A tryptophan sits on a strand in the middle of this binding site, with charged helix residues to one side and a hairpin bearing a proline and a phenylalanine to the other. It belongs to our target, a RimJ/RimL family protein N-acetyltransferase from Actinomycetes. Nothing here is measured in a lab: all structures and binding effects are computed predictions.

The target sequence: MSVVGGRIGGGASGPAAGPKEEPPMLLRDVEPGDVDAYVRMRCDPVMMAELGGPAPREGIEAKVEKDAATTASGETWIKMIVPDAGRPAAVAGSVSLWSHDLDGPTISEIGWMVLPEYQGRGLGKRAVRAVLESARDTDQWGLIHAYPATTNAPSNGICRSLGFHFAGEQDLPFADRVLRVNHWTIDPRTDLA

The starting 63-residue minibinder: MSFKGFSPEIQKKLKELVEKGKKAKTEEELLRLQKQTYELTVYDEKKSGVRFIFAKLYKRLME

Here is the predicted structure of the unmutated complex.
């Protein structure tokens, strides 16, 4: 935390904007122009501390370009969180929904990141809800899994408040370490609160 | 075993790391191999289920 608690700029920041003062949030597909946002999220050791450590700066442009092409196919969803739809280049974070079938049945997984200056405003919850609502409207995903670190109180709070079911704790490797995670599941067609 | 979204060359290397992980006898060796999979995927764990394969190997090793 960069500031003293109980003052503006902390994790328990001052009151969120009132309901009628919030700008419309936009979720948009990742675009090749999102390089700065990727650097801020993926190359920052603090942001990546529970996600296997920071990516090297070299190659981020290629990664963004590949991700933009991948999301255009619809096979993987990579949505940028834009807190003010009138400023689509100002990115607060991302929500991703993907699947893997490496060792058995296809598993759908959701993950998200919110930049520090945008935390504490409910943007993460609103964005995850919007992605889950979109998933509810398709047959593409089925049961969706999330694996936040047990120490990540904000992310676990989002899972709980949106109607995810707790499936237990487990050890999940990330890069050079093993993290203790909570395993959450949601069927967006039946469980979304 | 499928590593959808990666080149055939990367898929082959990931399979080789998994096979080495199955033979690993220490936590240190397993975590080193796991880190190589993370680096090989260009720090893009979103499309790779390989961390769940390594979770099973880790659990088995620690039993």
């Amino acid at each position: 935390m960069s500031v003293v608690g109980g003052r503006i700029g902390g994790g328990a920041s001052g009151p969120a904007a009132g309901p009628k003062e919030e700008p419309p949030m936009l979720l948009r597909d990742v675009e090749p122009g999102d390089v700065d946002a990727y650097v801020r999220m993926r190359c920052d050791p603090v942001m990546m501390a529970e996600l296997g450590g920071p990516a090297p700066r070299e190659g981020i442009e290629a990664k963004v370009e590949k991700d933009a092409a991948t999301t255009a196919s619809g096979e993987t969803w990579i949505k940028m969180i834009v807190p003010d739809a009138g400023r689509p280049a100002a990115v607060a974070g991302s929500v991703s929904l993907w699947s893997h079938d490496l060792d058995g049945p296809t598993i759908s997984e959701i993950g998200w990141m919110v930049l520090p200056e945008y935390q504490g405003r409910g943007l993460g919850k609103r964005a995850v809800r919007a992605v889950l609502e979109s998933a509810r409207d398709t047959d593409q995903w089925g049961l969706i899994h999330a694996y936040p670190a047990t120490t990540n109180a904000p992310s676990n709070g989002i899972c709980r408040s949106l109607g995810f079911h707790f499936a237990g704790e487990q050890d999940l490797p990330f890069a050079d370490r093993v993290l203790r995670v909570n395993h959450w599941t949601i069927d967006p067609r039946t469980d979304l609160a | 075993m499928s590593f959808k979204g990666f080149s055939p060359e990367i898929q082959k290397k990931l399979k080789e790391l998994v096979e080495k992980g199955k033979k690993a006898k220490t936590e240190e060796e397993l975590l080193r191999l796991q880190k190589q999979t993370y680096e090989l995927t260009v720090y893009d764990e979103k499309k790779s289920g390989v961390r769940f394969i390594f979770a099973k190997l880790y659990k088995r090793l620690m039993e």

A script makes each design by changing the best one so far, called the parent. Changed residues are always the binder's, and the partners they touch are the target's.

We begin with p.Ser2Trp, p.Phe3Val and p.Gly49Leu. Phe3 rests on the target's Leu102, which Ser2 and Gly49 only graze. The design is predicted to bind much more weakly. Leu49 gains packing on His100 and Leu102, but Val3 makes no lasting contact and the binder's Asp44 loses its salt bridge to the target's Lys63. Those losses may outweigh the gain.

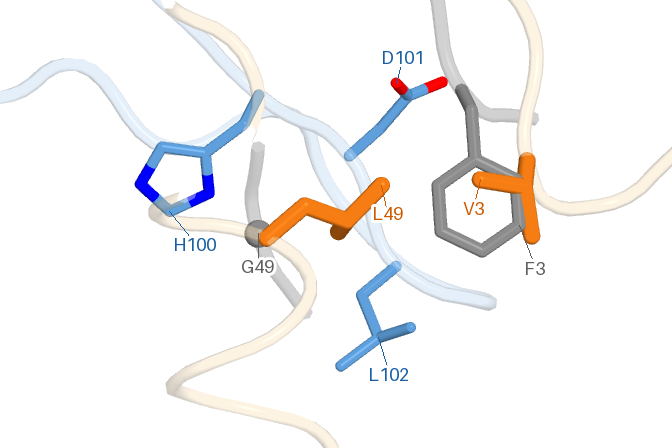
Changes p.Gly49Leu and p.Phe3Val near His100, Asp101 and Leu102, with old side chains gray, new ones orange and target residues blue. Throughout, dashed lines are the polar contacts of just the one model drawn; some don't hold up in repeat predictions, and the text doesn't count them.

Next come p.Leu31Asn and p.Phe52Trp. Leu31 lies against the hairpin's Asp176 and Arg177, and Phe52 against His100, Tyr147 and Leu172. The pair is predicted to be very harmful. Trp52 keeps its partners and adds Gln170, while Asn31 lets go. A short polar side chain may be a poor substitute for leucine, though the bulkier ring could also be responsible.

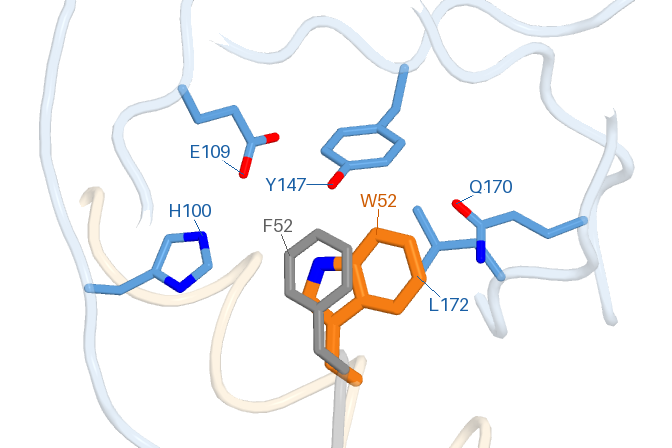
p.Phe52Trp among His100, Glu109, Tyr147, Gln170 and Leu172.

With p.Leu31Ile and p.Ser48Met, the same leucine changes alongside a serine that brushes His100. This is predicted to be harmless, with no clear gain, so the parent stays. Ile31 packs on Asp176 and Val178, while Met48 finds no steady partner. A similar aliphatic side chain seems to serve at 31.

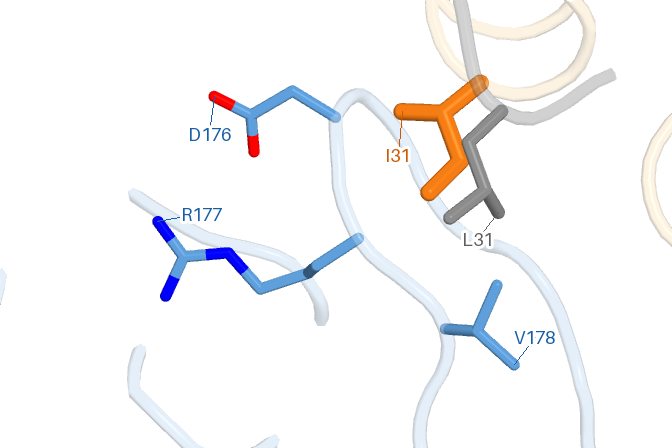
p.Leu31Ile beside Asp176, Arg177 and Val178.

The changes p.Phe3His, p.Glu45Lys and p.Lys46Ile affect the ring on Leu102, a glutamate skimming Phe174, and a lysine lying on Trp98 near Arg42. The result is a poorer predicted binder. His3 keeps Leu102, Lys45 hydrogen-bonds to the backbone of Gly52 and Gly53, and Ile46 meets Met1, Leu51, Trp98 and Phe174. However, the binder's Leu31 leaves the hairpin, so the new contacts may come at the expense of fit elsewhere.

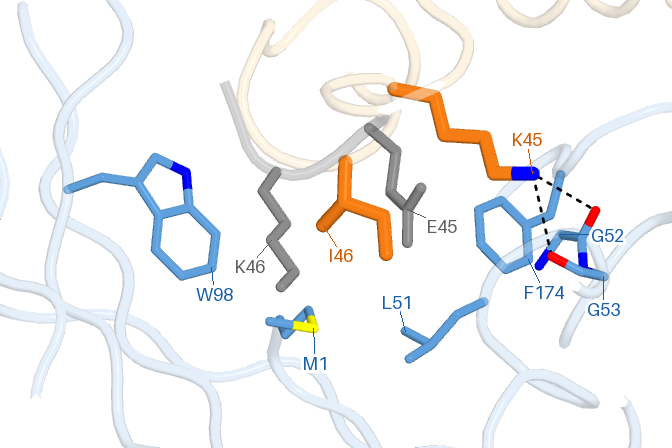
p.Lys46Ile and p.Glu45Lys near Leu51, Gly52, Gly53, Trp98 and Phe174, with the old binder laid onto the new pose.

Now p.Asp44Glu lengthens the acid paired with Lys63, and p.Ala55Leu enlarges the side chain touching Pro173. The design scores far below the parent. It has no reliable binding pose, so crowding at Pro173 is only a guess.

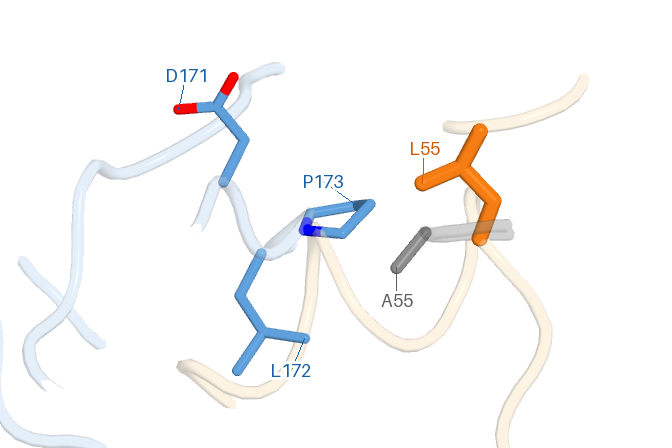
p.Ala55Leu by Asp171, Leu172 and Pro173, with the variant laid onto the parent's pose.

Another design combines p.Asp44Glu with p.Lys46Tyr and p.Phe54Ile, where the old residues meet Lys63, Trp98 and, faintly, Pro173. It is predicted to bind more weakly. Glu44 pairs with Lys66 instead, Ile54 packs on Pro173, and Tyr46 stays on Trp98 without the former backbone hydrogen bond. The rearranged polar contacts may be the cost.

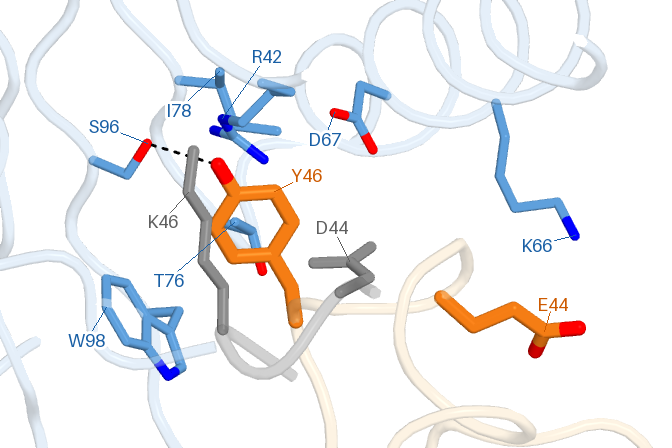
p.Lys46Tyr and p.Asp44Glu near Arg42, Lys66, Asp67 and Trp98.

Then come p.Gln34Val, p.Gly49Asn and p.Phe52Thr. Gln34 lies along Pro173, Phe174 and Ala175 and hydrogen-bonds to the hairpin backbone, Gly49 skims His100 and Leu102, and Phe52 sits against Tyr147 and its neighbors. The set is predicted to be tolerated, without displacing the parent. In a shifted pose, Val34 retains Pro173 and Phe174, Asn49 packs on His100 and Leu102, and Thr52 makes little contact. Neither the glutamine's hydrogen bonds nor the ring at 52 seems essential here.

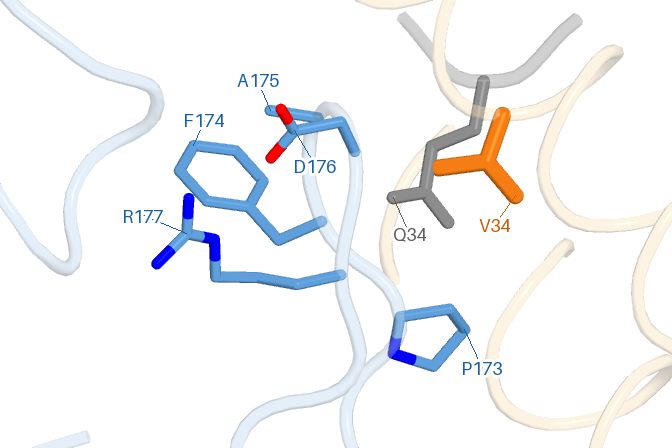
p.Gln34Val along Pro173, Phe174, Ala175, Asp176 and Arg177.

In p.Phe3Gln, p.Asp44Ser and p.Ile53Val, the hydrophobic residues on Leu102 change together with the acid on Lys63. The combination is predicted to be severely damaging. No convincing pose emerges, perhaps because packing and charge pairing suffer at once.

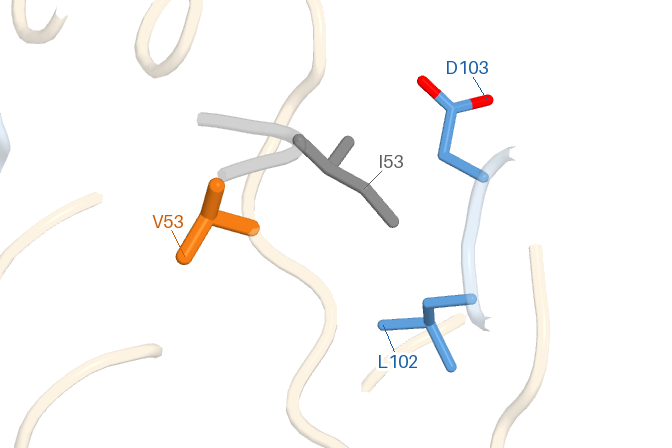
p.Ile53Val by Leu102 and Asp103, with the variant laid onto the parent's pose.

Pairing p.Ser2Gly with p.Asp44Glu alters a serine at the fringe of Asp101 and Leu102 and, again, the partner of Lys63. This is a far poorer predicted binder, with no dependable pose. Every design with Glu44 has fallen behind, suggesting that side-chain length matters as well as charge, although the change never appears alone.

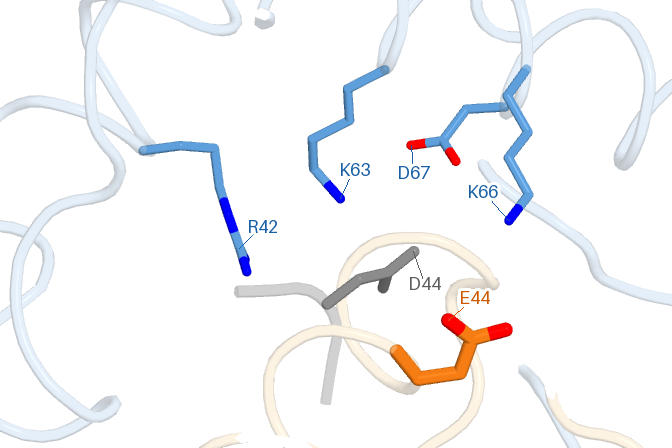
p.Asp44Glu near Arg42, Lys63, Lys66 and Asp67, with the variant laid onto the parent's pose.

The changes p.Leu31Phe and p.Ile53Pro replace helix residues that touch the hairpin and Leu102, respectively. They are predicted to be very harmful, and the binder's placement becomes uncertain. Proline cannot donate a helical backbone hydrogen bond, so it may distort the third helix, and the larger ring at 31 may also fit badly.

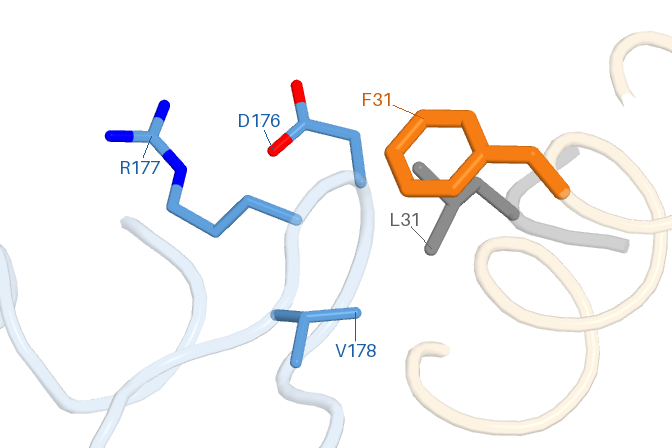
p.Leu31Phe by Asp176, Arg177 and Val178, with the variant laid onto the parent's pose.

Next are p.Gln34Leu, p.Lys47Gly and p.Ser48Gly. Gln34 packs and hydrogen-bonds along the hairpin, whereas Lys47 and Ser48 make only glancing contacts around His100. The design is predicted to bind more tightly and becomes the parent, carrying all three changes forward. Leu34 covers Pro173, Phe174 and Ala175 without the hydrogen bonds, plausibly suiting that nonpolar surface. The glycines touch nothing steadily but may let the backbone settle, since the binder's Glu45 now pairs with the target's Lys63. The credit cannot be divided.

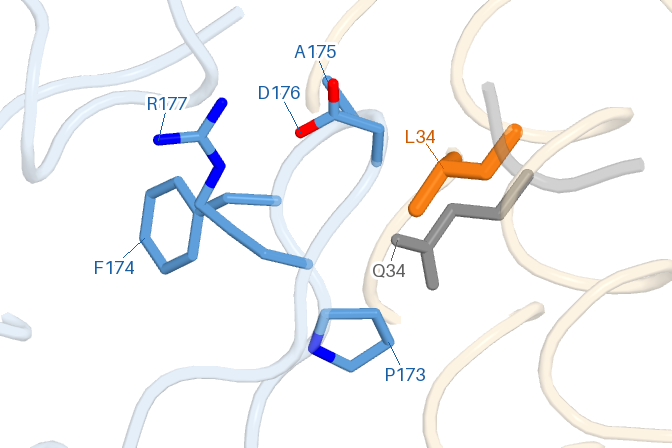
p.Gln34Leu against Pro173, Phe174, Ala175, Asp176 and Arg177.

On this parent come p.Leu31Pro, p.Glu45Gln and p.Ile53Val. Leu31 spans Asp176 to Val178, Glu45 forms salt bridges with Arg42 and Lys63 while lying on Trp98, and Ile53 touches Leu102 and Asp103. The design scores far below its parent. Pro31 disengages, Gln45 keeps only packing on Trp98, and Val53 keeps only Asp103. Lost charge pairing and a proline in the second helix are both plausible causes.

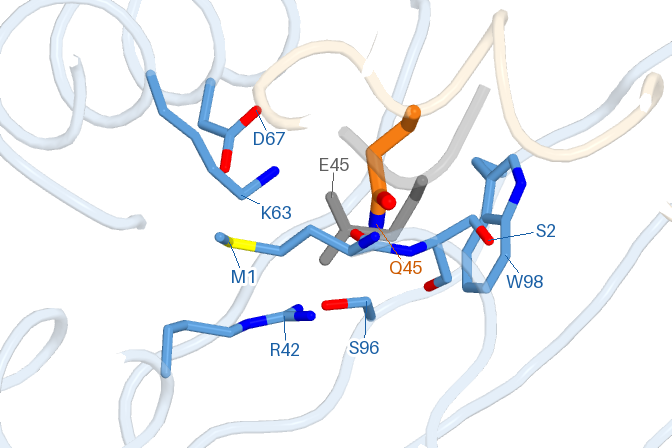
p.Glu45Gln near Arg42, Lys63, Asp67, Ser96 and Trp98.

With p.Phe6Met and p.Tyr43Ala, we replace a ring on Lys66 and a tyrosine that lines the target's loop from Gly53 to Pro56 and hydrogen-bonds to the Gly52 backbone. Binding is predicted to be much weaker, and no trustworthy pose remains. Alanine is probably too small to cover that loop.

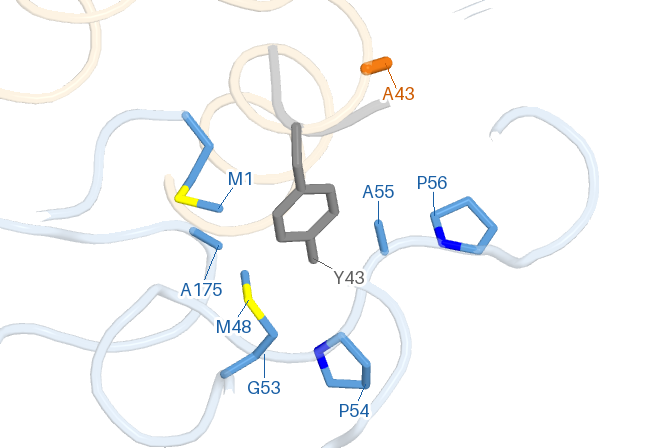
p.Tyr43Ala by Met48, Gly53, Pro54, Ala55 and Pro56, with the variant laid onto the parent's pose.

The pair p.Gly5Val and p.Tyr43His changes a glycine grazing Lys66 and the same loop-lining tyrosine. It is predicted to be highly damaging. Val5 reaches Thr70, while His43 hydrogen-bonds to the Gly53 backbone and packs only on the target's Ala55. This suggests the loop favors a larger ring, though valine may also strain the binder's own loop.

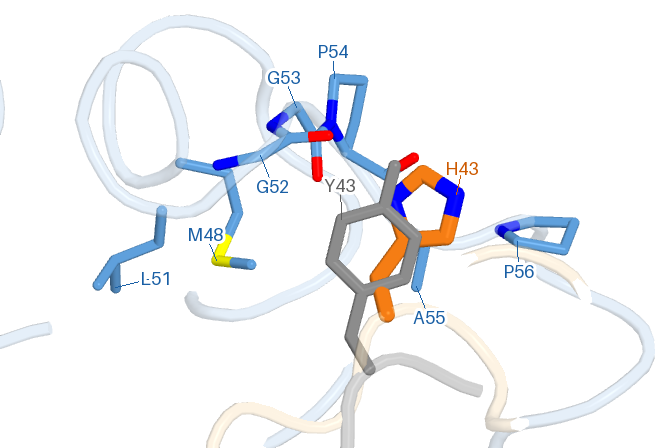
p.Tyr43His beside Met48 and the loop from Leu51 to Pro56.

Now take p.Gly48Tyr, p.Phe52Leu and p.Ile53His. Gly48 has no steady partner, Phe52 touches His100, Tyr147 and Leu172, and Ile53 touches Leu102 and Asp103. The design scores about level with the parent, which stays. Tyr48 reaches Met1, Leu52 keeps only Tyr147, and His53 merely brushes Asp103. This face seems forgiving, unless the new tyrosine offsets the losses.

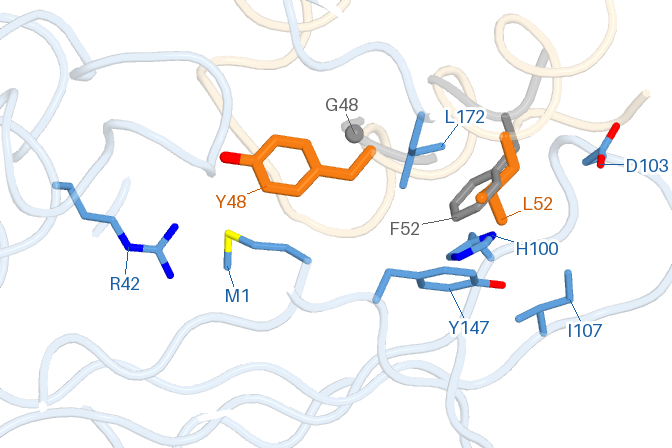
p.Phe52Leu and p.Gly48Tyr near Met1, His100, Tyr147 and Leu172.

Another design joins p.Phe52Leu to p.Leu34Ala and p.Arg51Ile. Besides the ring by Tyr147, these replace the leucine on the hairpin and an arginine that pairs with Glu109 and lies on Leu172 and Phe174. The set is predicted to be harmful. Ala34 reaches only Pro173, and Ile51 keeps the packing but loses the salt bridge. Leu52, again on Tyr147 alone, was tolerated before, so the other two are likelier causes.

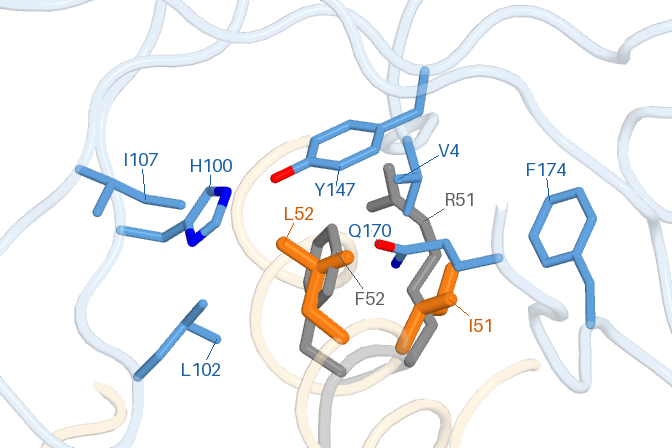
p.Arg51Ile and p.Phe52Leu near His100, Tyr147, Gln170 and Phe174.

The changes p.Tyr38Asp, p.Glu45Arg and p.Tyr58Arg affect a ring on Phe174 and Ala175, the acid between Arg42 and Lys63, and a ring on Val178. The result is a poorer predicted binder. Asp38 loses contact, while Arg58 keeps Val178 and pairs with Asp171. Arg45 pairs with Asp67 but sits near the positive Arg42 and Lys63. Repulsion and lost hairpin packing may outweigh the new salt bridges.

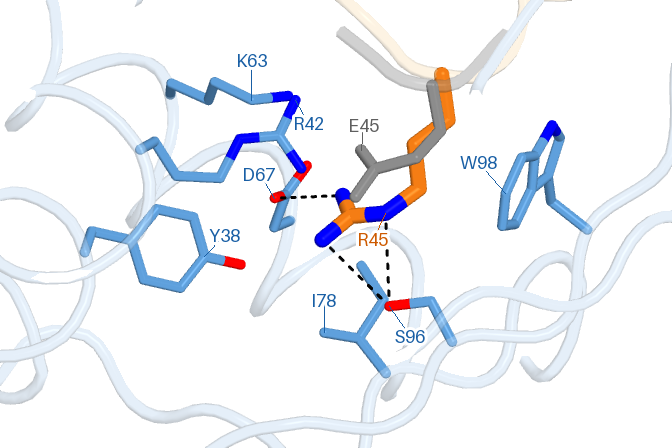
p.Glu45Arg among Arg42, Lys63, Asp67, Ile78, Ser96 and Trp98.

With p.Thr37Ile and p.Met62Lys, neither old residue has steady contact with the target. The pair is predicted to be advantageous, and both changes are kept. The new residues have no steady contact either, so direct interactions do not explain the gain. The effect may pass through the binder's fold, as its Tyr43 adds packing on the target's Met48 and a hydrogen bond to the Pro54 backbone.

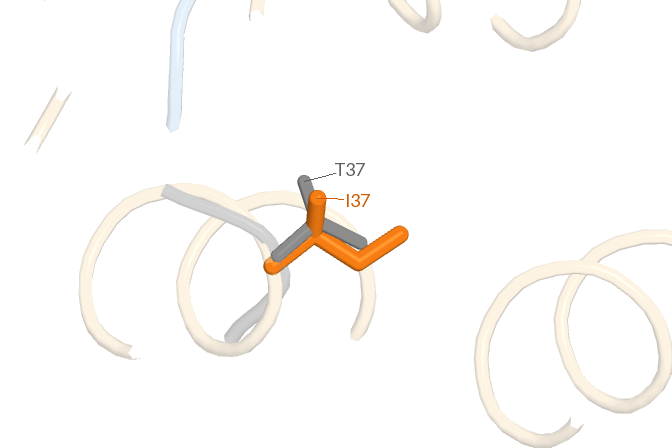
p.Thr37Ile, with no target residue close enough to be drawn.

That design is the overall best. It carries p.Gln34Leu, p.Thr37Ile, p.Lys47Gly, p.Ser48Gly and p.Met62Lys, has a confidently modelled interface, and is a far better predicted binder than the start.

Its sequence: MSFKGFSPEIQKKLKELVEKGKKAKTEEELLRLLKQIYELTVYDEKGGGVRFIFAKLYKRLKE

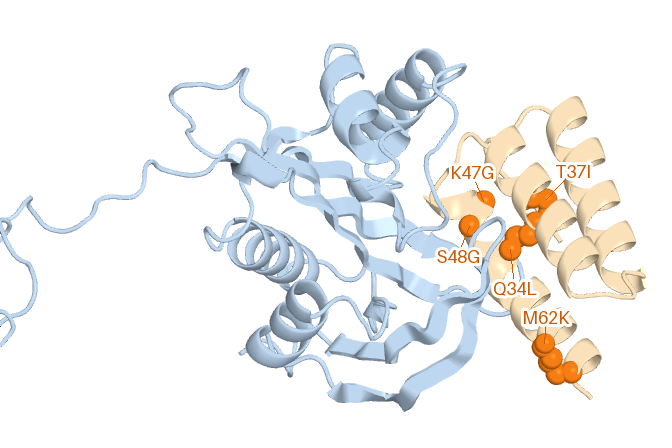
The whole final complex, with the target pale blue, the binder pale orange and side chains that differ from the start as orange spheres.

What does this target want? Changes always come in groups, so each preference is an inference. The predictions favor nonpolar cover for the target's hairpin from Pro173 to Val178, supplied by the binder's leucine or isoleucine at 31, leucine at 34 and tyrosine at 38. They favor tyrosine at binder position 43, along the target's Gly52 to Pro56 loop.

The favored charges on the binder are aspartate at 44 facing the target's Lys63 and Lys66, glutamate at 45 lying on Trp98 and facing Arg42 and Lys63, and arginine at 51 facing Glu109. Binder positions 48 and 52 allow more variety. The predictions argue against prolines in the binder's helices, smaller side chains at 43, alanine at 34, a longer acid at 44, and neutralizing or reversing the charges at 44 and 45.